# Side-chain edits in a minibinder against a fungal Sen15 domain protein

A site that combines a β-strand with nonpolar side chains poses two chemical problems. The strand's backbone needs hydrogen-bond partners in the proper register, while the nonpolar surface needs cover that fits its shape without burying unpaired charges. Here that site belonged to a tRNA-splicing endonuclease subunit Sen15 domain-containing protein from Agaricomycetes.

Target sequence: MFTPATHPSAEILAPLLSKYPATSSSLFQVYNDVRYAQSWTDVQVVDLGERGAVKGKRSDTDEDEPETSYVVPCRISETISFSWIQEAFSALDGPEAVYLGITADDSSVVYYKLSKGIVKPPL

Starting 67-residue minibinder: QRRRFAVLNEAGELEEMEAERPYEEDPRFRGMSERDKRKVEELVDRLEREMEEYEREVIRAYRRALQ

The two are predicted to dock like this:
Amino acid sequence: MFTPATHPSAEILAPLLSKYPATSSSLFQVYNDVRYAQSWTDVQVVDLGERGAVKGKRSDTDEDEPETSYVVPCRISETISFSWIQEAFSALDGPEAVYLGITADDSSVVYYKLSKGIVKPPL
Amino acid sequence: QRRRFAVLNEAGELEEMEAERPYEEDPRFRGMSERDKRKVEELVDRLEREMEEYEREVIRAYRRALQ
Repeated sequence: MFTPATHPSAEILAPLLSKYPATSSSLFQVYNDVRYAQSWTDVQVVDLGERGAVKGKRSDTDEDEPETSYVVPCRISETISFSWIQEAFSALDGPEAVYLGITADDSSVVYYKLSKGIVKPPL
Repeated sequence: QRRRFAVLNEAGELEEMEAERPYEEDPRFRGMSERDKRKVEELVDRLEREMEEYEREVIRAYRRALQ
């Protein structure tokens, strides 16, 4: 197995980087931006079934339960669809919103907020 | 059309902004190439068009249910 072995996050990410090599760079960049640049707490990786994603808690200084935020990584060159995004909502813990972490070649991450939106009636 | 982007501040909080071209106003995006900026716009435009189409389909479904 081949991993980016010298980075501190490599052990946490290794299973999903191996499983989903096509999106590994975007997962790596999003995780490190969230964990080290943004300093979220309780940062965990999530397996969406076709790529890894990241969840964690932004600081909450005096609330009982901090909110969990979700970031789905993608590269800016990917072709993605809203139906793919809806599948990601289903695979996560049912959040009201997710961030799409759009990764660029310069290692920057652009975050775009997607809300769960209107649900079709059952009939 | 205005878009809901988010940038992290120094406190680690996502600051949501509504701007047509937020990457021209945010120093974190200053180094991004024009090619990459266009790709972000294309990706977001595609998603927004599909979300609008989904919303129209939801509205049509509710209208049929009321008949």

All structures and effects on binding were computed rather than measured. Each candidate was made from, and compared with, the working design, meaning the best design up to that point. In the starting model, the binder's first strand paired with target Tyr111 and Lys113, and its second helix ran across target Ile76, Ile80 and Phe82.

## The second helix and neighboring strands

The edit p.Leu43Tyr, in the second helix, raised predicted affinity sharply. Leucine had rested against target Ile80 and Ile102, whereas tyrosine lay against Ile76 and Ile102, and the whole binder shifted. Its first strand lost contacts with target Val110, Tyr112 and Lys113, while its second strand gained backbone hydrogen bonds to target Ile118 and Lys120. The benefit may therefore have come from the new arrangement more than from the ring itself. This candidate became the working design.

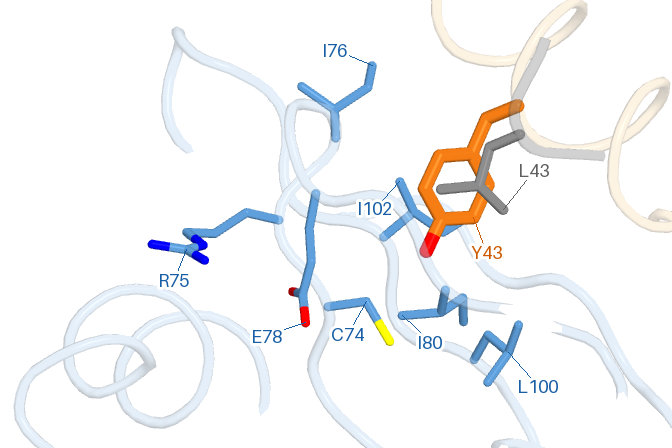
The p.Leu43Tyr site, with the old side chain in gray, the new one in orange and target residues, including Ile76, Ile80 and Ile102, in blue. Throughout, dashed lines are the polar contacts of just the one model drawn; the description keeps to bonds found in a majority of the models.

Combining p.Met17Glu, p.Lys39Ile and p.Val40Ile had a strongly negative predicted effect, and the binder could not be placed reliably. In the working design, second-strand Met17 lay among target Phe82, Phe89 and Leu114, helical Lys39 formed a salt bridge with target Asp105, and Val40 met target Ile76 and Val110. A carboxylate in nonpolar surroundings, a lost ion pair or extra bulk could each have contributed.

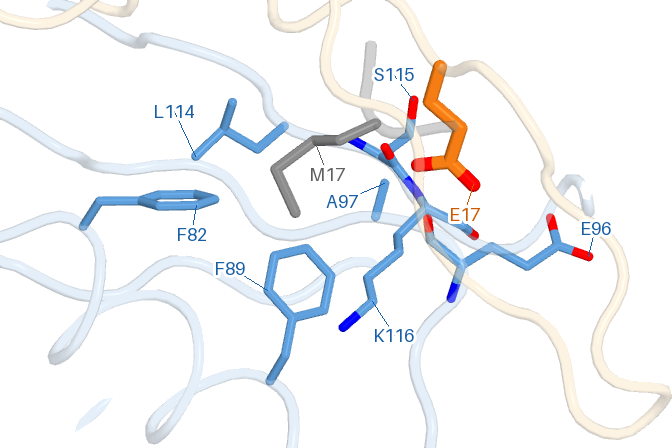
The p.Met17Glu edit, overlaid on the earlier pose, near target Phe82, Phe89 and Leu114.

With p.Glu15Gly, p.Met17Ile and p.Tyr43Leu together, predicted binding was essentially unchanged. Gly15 lost the glutamate's hydrogen bond to target Gly117, Ile17 kept only target Leu114 among the methionine's partners, and Leu43 contacted target Ile76, Ile80 and Ile102. Tyrosine was thus dispensable in this combination, although the contacts did not show why. The working design retained Tyr43.

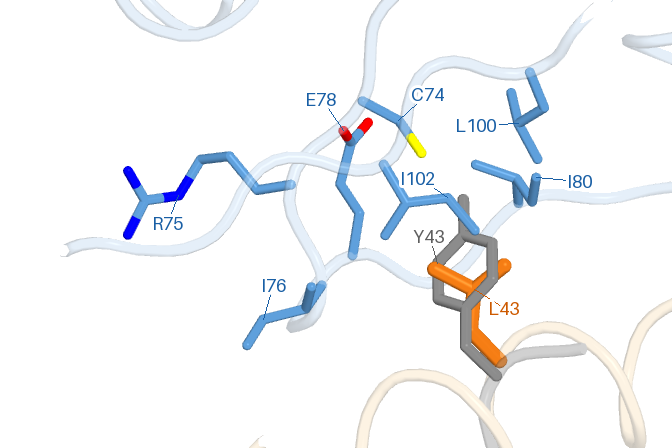
The p.Tyr43Leu edit beside target Ile76, Ile80 and Ile102.

## The strands and the adjoining loop

The calculation was about neutral toward p.Glu13Phe in the second strand. Glutamate had only grazed target Val119, and phenylalanine found no lasting partner, so the ring probably buried little additional surface.

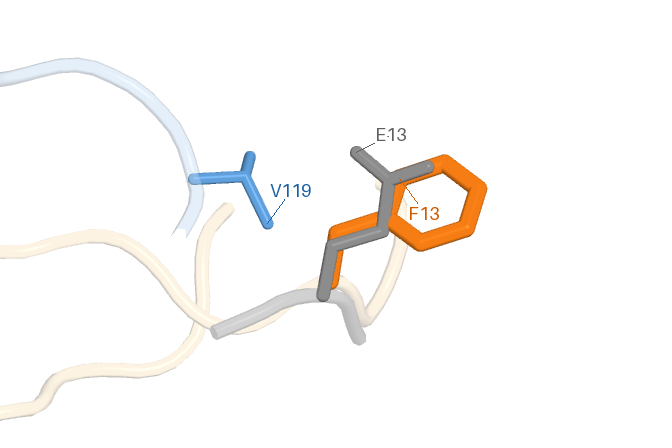
The p.Glu13Phe edit with target Val119.

In the first strand, p.Val7Leu left predicted affinity about where it was. Both side chains leaned on target Phe82, suggesting that this contact tolerated a larger aliphatic group without rewarding it.

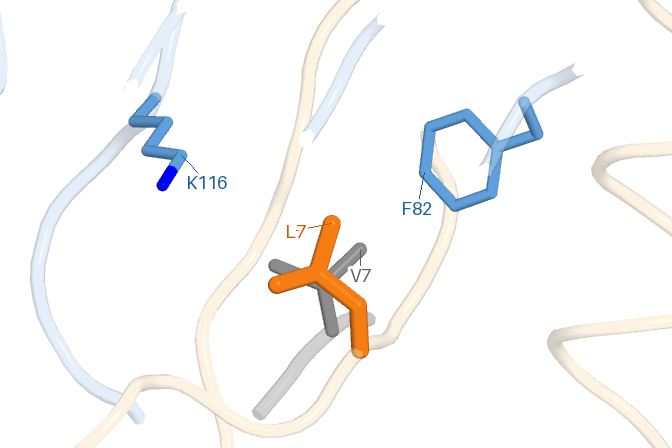
The p.Val7Leu edit near target Phe82 and Lys116.

The loop edit p.Tyr23Trp came out far behind in the prediction. Tyrosine had covered target Val110 while its backbone paired with target Tyr111, but tryptophan held no steady contact. The binder shifted, and its Arg4 regained the backbone hydrogen bond to target Lys113 seen at the start. The larger indole may have been incompatible with the loop's seat against the target strand.

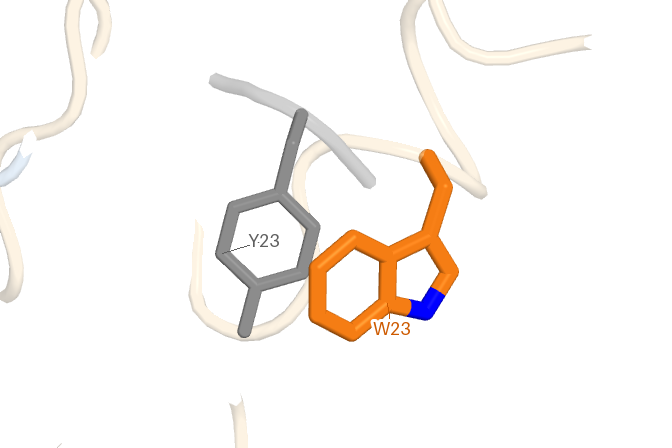
The p.Tyr23Trp edit, with the old binder overlaid on the new pose and no target residue near enough to draw.

Tested alone, p.Glu15Gly made no appreciable difference to predicted binding. This second-strand position gave up its contacts with target Lys116 and Gly117, including the hydrogen bond, and merely brushed Val119. The glutamate's interactions apparently contributed little on balance.

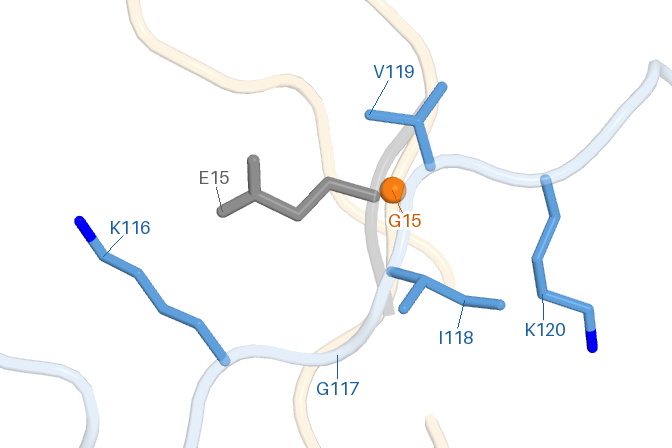
The p.Glu15Gly edit alongside target Lys116, Gly117 and Val119.

A candidate carrying p.Val7Thr, p.Glu15Asp and p.Glu48Trp was heavily disfavored by the calculation. The more polar Thr7 lost contact with target Phe82, and Asp15 met target Val119 instead of Lys116 and Gly117. On the second helix, Trp48 scarcely reached target Tyr112, to which glutamate had been hydrogen-bonded. Since position 15 had tolerated glycine, the other two edits were the likelier causes, though neither was isolated.

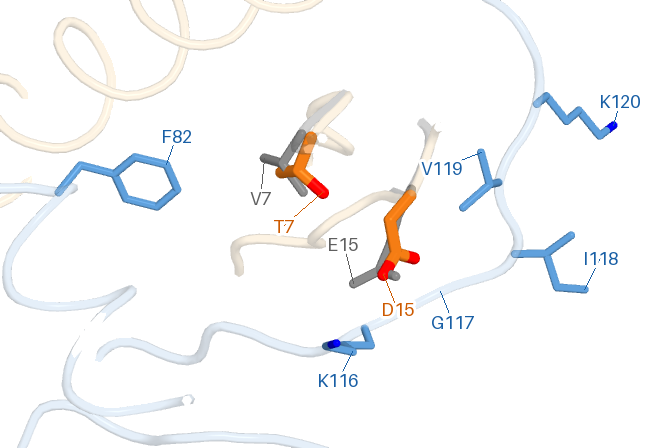
The p.Glu15Asp and p.Val7Thr edits with target Phe82, Lys116, Gly117 and Val119.

Predicted binding was practically unchanged by p.Glu15Gln. The amide preserved the hydrogen bond to the backbone of target Gly117 and lay against Val119. As with glycine, the result suggested that position 15 did not need a negative charge.

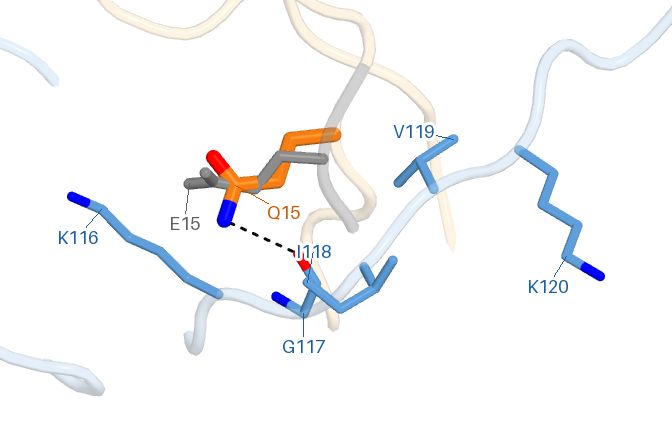
The p.Glu15Gln edit near target Gly117 and Val119.

Predicted affinity fell steeply with p.Arg21Met in the loop. Arginine had lain against target Tyr112, which methionine hardly reached, and binder Glu16 lost its backbone hydrogen bond to target Ile118. The charged guanidinium group may have helped to position the loop, although it formed no salt bridge with the target. The working design still carried only p.Leu43Tyr.

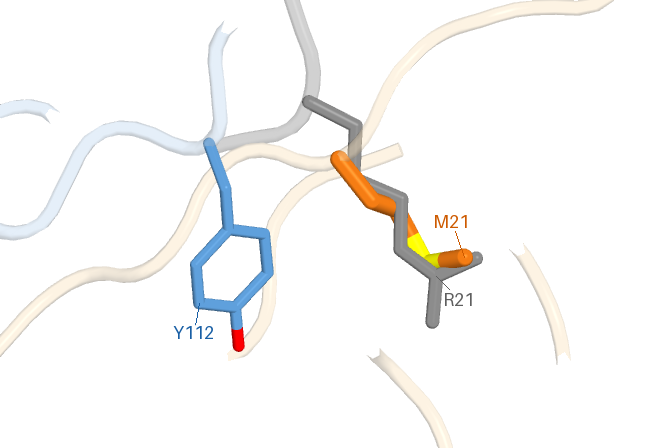
The p.Arg21Met edit beside target Tyr112.

Together, p.Val7Ile, p.Glu18Tyr and p.Lys39Arg improved predicted binding. Ile7 stayed on target Phe82, and Arg39 preserved both the contact with target Ile76 and the salt bridge to Asp105. In the second strand, Tyr18 kept the backbone pairing with target Ser115 and added contacts with Lys116 and Gly117. That extra coverage was a plausible source of the gain, but the edits were not tested separately. All three entered the working design.

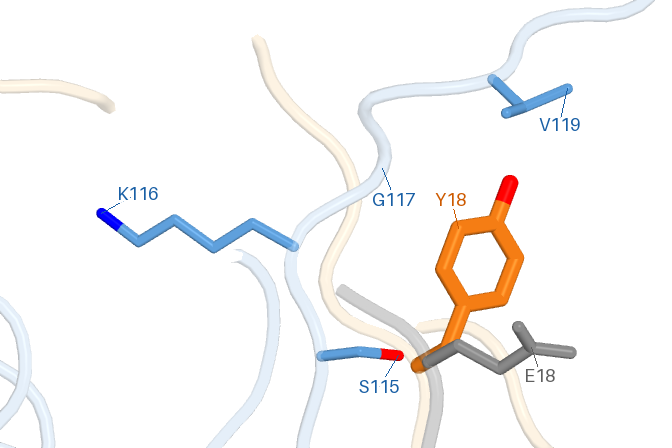
The p.Glu18Tyr edit with target Ser115, Lys116 and Gly117.

## Around the target strand bearing Tyr112

The combination of p.Ala19Ser, p.Arg21Asp and p.Tyr23Gln greatly reduced predicted binding. Ser19, in the second strand, added a hydrogen bond to target Tyr112. In the loop, however, Asp21 only skimmed target Tyr111 and Tyr112, and Gln23 lost the tyrosine's nonpolar contacts and backbone pairing. The salt bridge from binder Glu20 to target Lys113 also disappeared. These losses probably outweighed the new bond.

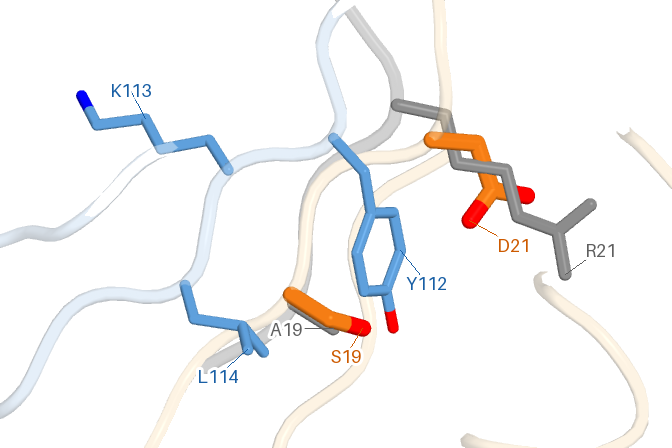
The p.Ala19Ser and p.Arg21Asp edits near target Tyr112, Lys113 and Leu114.

On the second helix, p.Val44Leu had a negative predicted effect. Leucine kept the valine's contact with target Tyr112 and also reached Ile102, but binder Glu20 lost its salt bridge and binder Pro22 drew away from target Tyr112 and Lys113. Added bulk on the helix seemed to displace the loop.

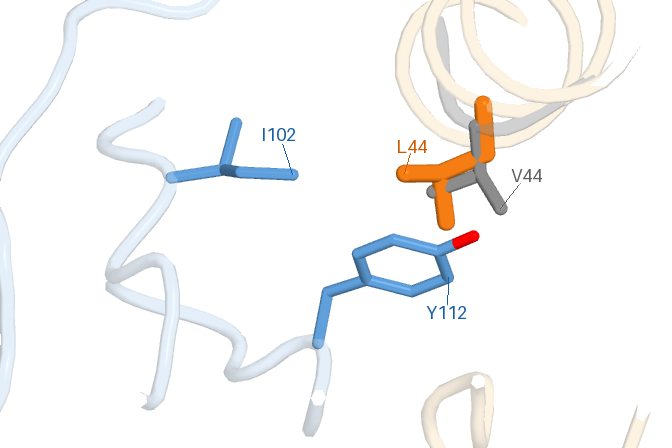
The p.Val44Leu edit with target Ile102 and Tyr112.

The p.Glu16Ile candidate came out roughly level in the prediction and was not retained. Both residues bonded to target Gly117 through the backbone, an interaction that a strand can maintain with very different side chains.

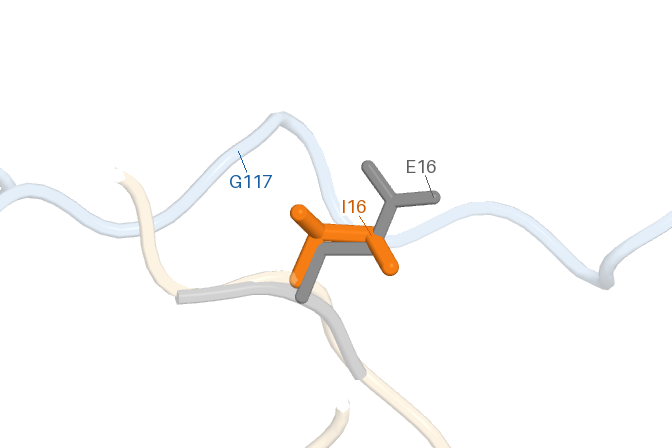
The p.Glu16Ile edit beside target Gly117.

The calculation disfavored p.Pro22Tyr in the loop. Proline had nestled against target Tyr111, Tyr112 and Lys113. Tyrosine instead contacted target Tyr99 and Tyr111, with a hydrogen bond to Arg58 and a backbone bond to Tyr111, while binder Glu20 lost its ion pair with target Lys113. Proline's constrained ring may have held a loop shape worth more than the new bonds.

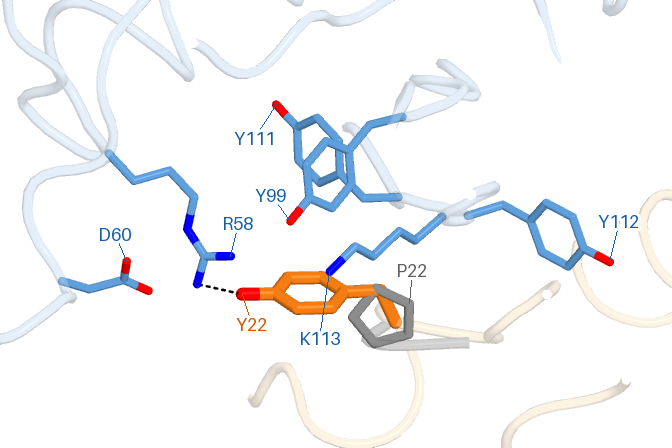
The p.Pro22Tyr edit among target Arg58, Tyr99, Tyr111 and Lys113.

With p.Leu8Tyr, p.Leu47Glu and p.Glu48Arg, predicted affinity dropped sharply, and no dependable binding arrangement emerged. First-strand Leu8 had only marginal contact with target Gln86. On the helix, Leu47 had covered target Ile85 and Tyr112, and Glu48 had hydrogen-bonded to that same tyrosine. Placing a charge in the nonpolar contact and reversing the neighboring charge were plausible, but inseparable, causes.

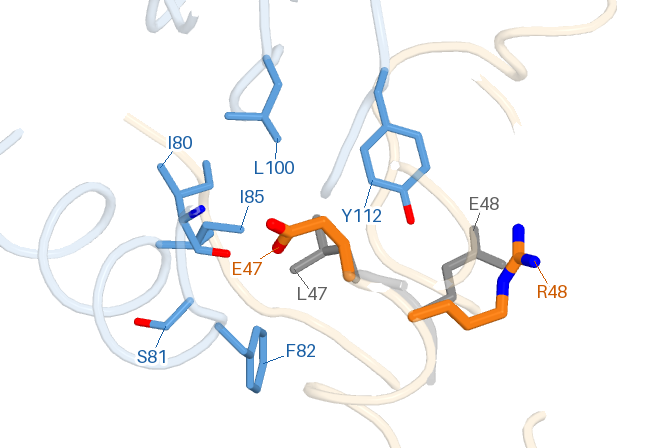
The p.Leu47Glu and p.Glu48Arg edits, overlaid on the earlier pose, near target Phe82, Ile85 and Tyr112.

Applied to the updated working design, p.Arg21Met came out far behind in the prediction. This time methionine maintained the contact with target Tyr112, while binder Tyr18 lost touch with target Gly117. Weaker contact with Tyr112 therefore could not explain both methionine results, and the contacts left the preference for arginine unresolved.

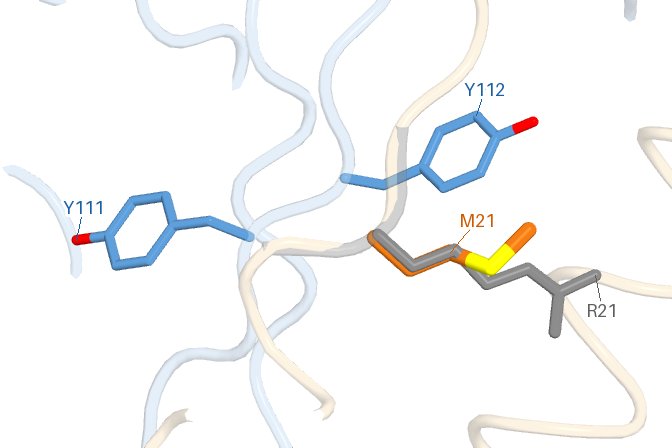
The p.Arg21Met edit with target Tyr111 and Tyr112.

## The interface as a whole

The best design carried p.Val7Ile, p.Glu18Tyr, p.Lys39Arg and p.Leu43Tyr. It came out far ahead of the starting design in the prediction, with a confidently modelled interface.

Final sequence: QRRRFAILNEAGELEEMYAERPYEEDPRFRGMSERDKRRVEEYVDRLEREMEEYEREVIRAYRRALQ

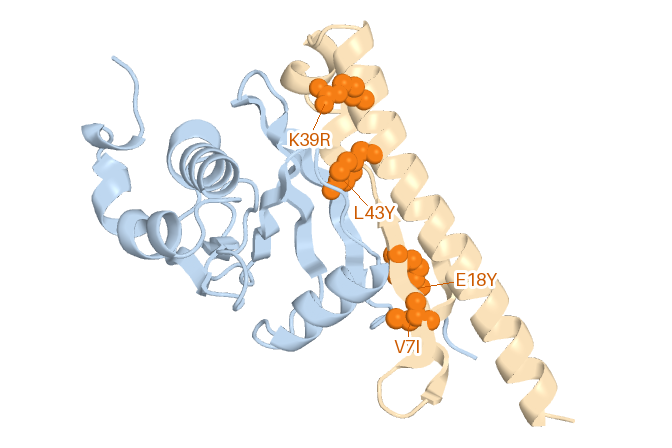
The final complex, with the target in pale blue, the binder in pale orange and side chains that differ from the start as orange spheres.

The predictions favored a binder whose second strand and loop followed the target backbone, pairing positions 16, 18, 20 and 23 with target Gly117, Ser115, Lys113 and Tyr111, respectively. Along this stretch, they favored a nonpolar residue at 17 facing target Leu114, Glu20 paired with target Lys113, and arginine, proline and tyrosine at 21 to 23. Tyr18 belonged to a favored combination, position 7 accepted aliphatic side chains against target Phe82, and positions 13, 15 and 16 tolerated the single edits tried.

On the second helix, the preferred design had a cation at 39 for target Asp105, tyrosine at 43 over target Ile76 and Ile102, and compact Val44, nonpolar Leu47 and hydrogen-bonding Glu48 around target Tyr112. The calculations argued against replacing the loop residues or enlarging position 44, even where this added contacts. On the weaker evidence of combined edits, they also disfavored carboxylates at 17 or 47 and loss of the polar interactions at 39 or 48.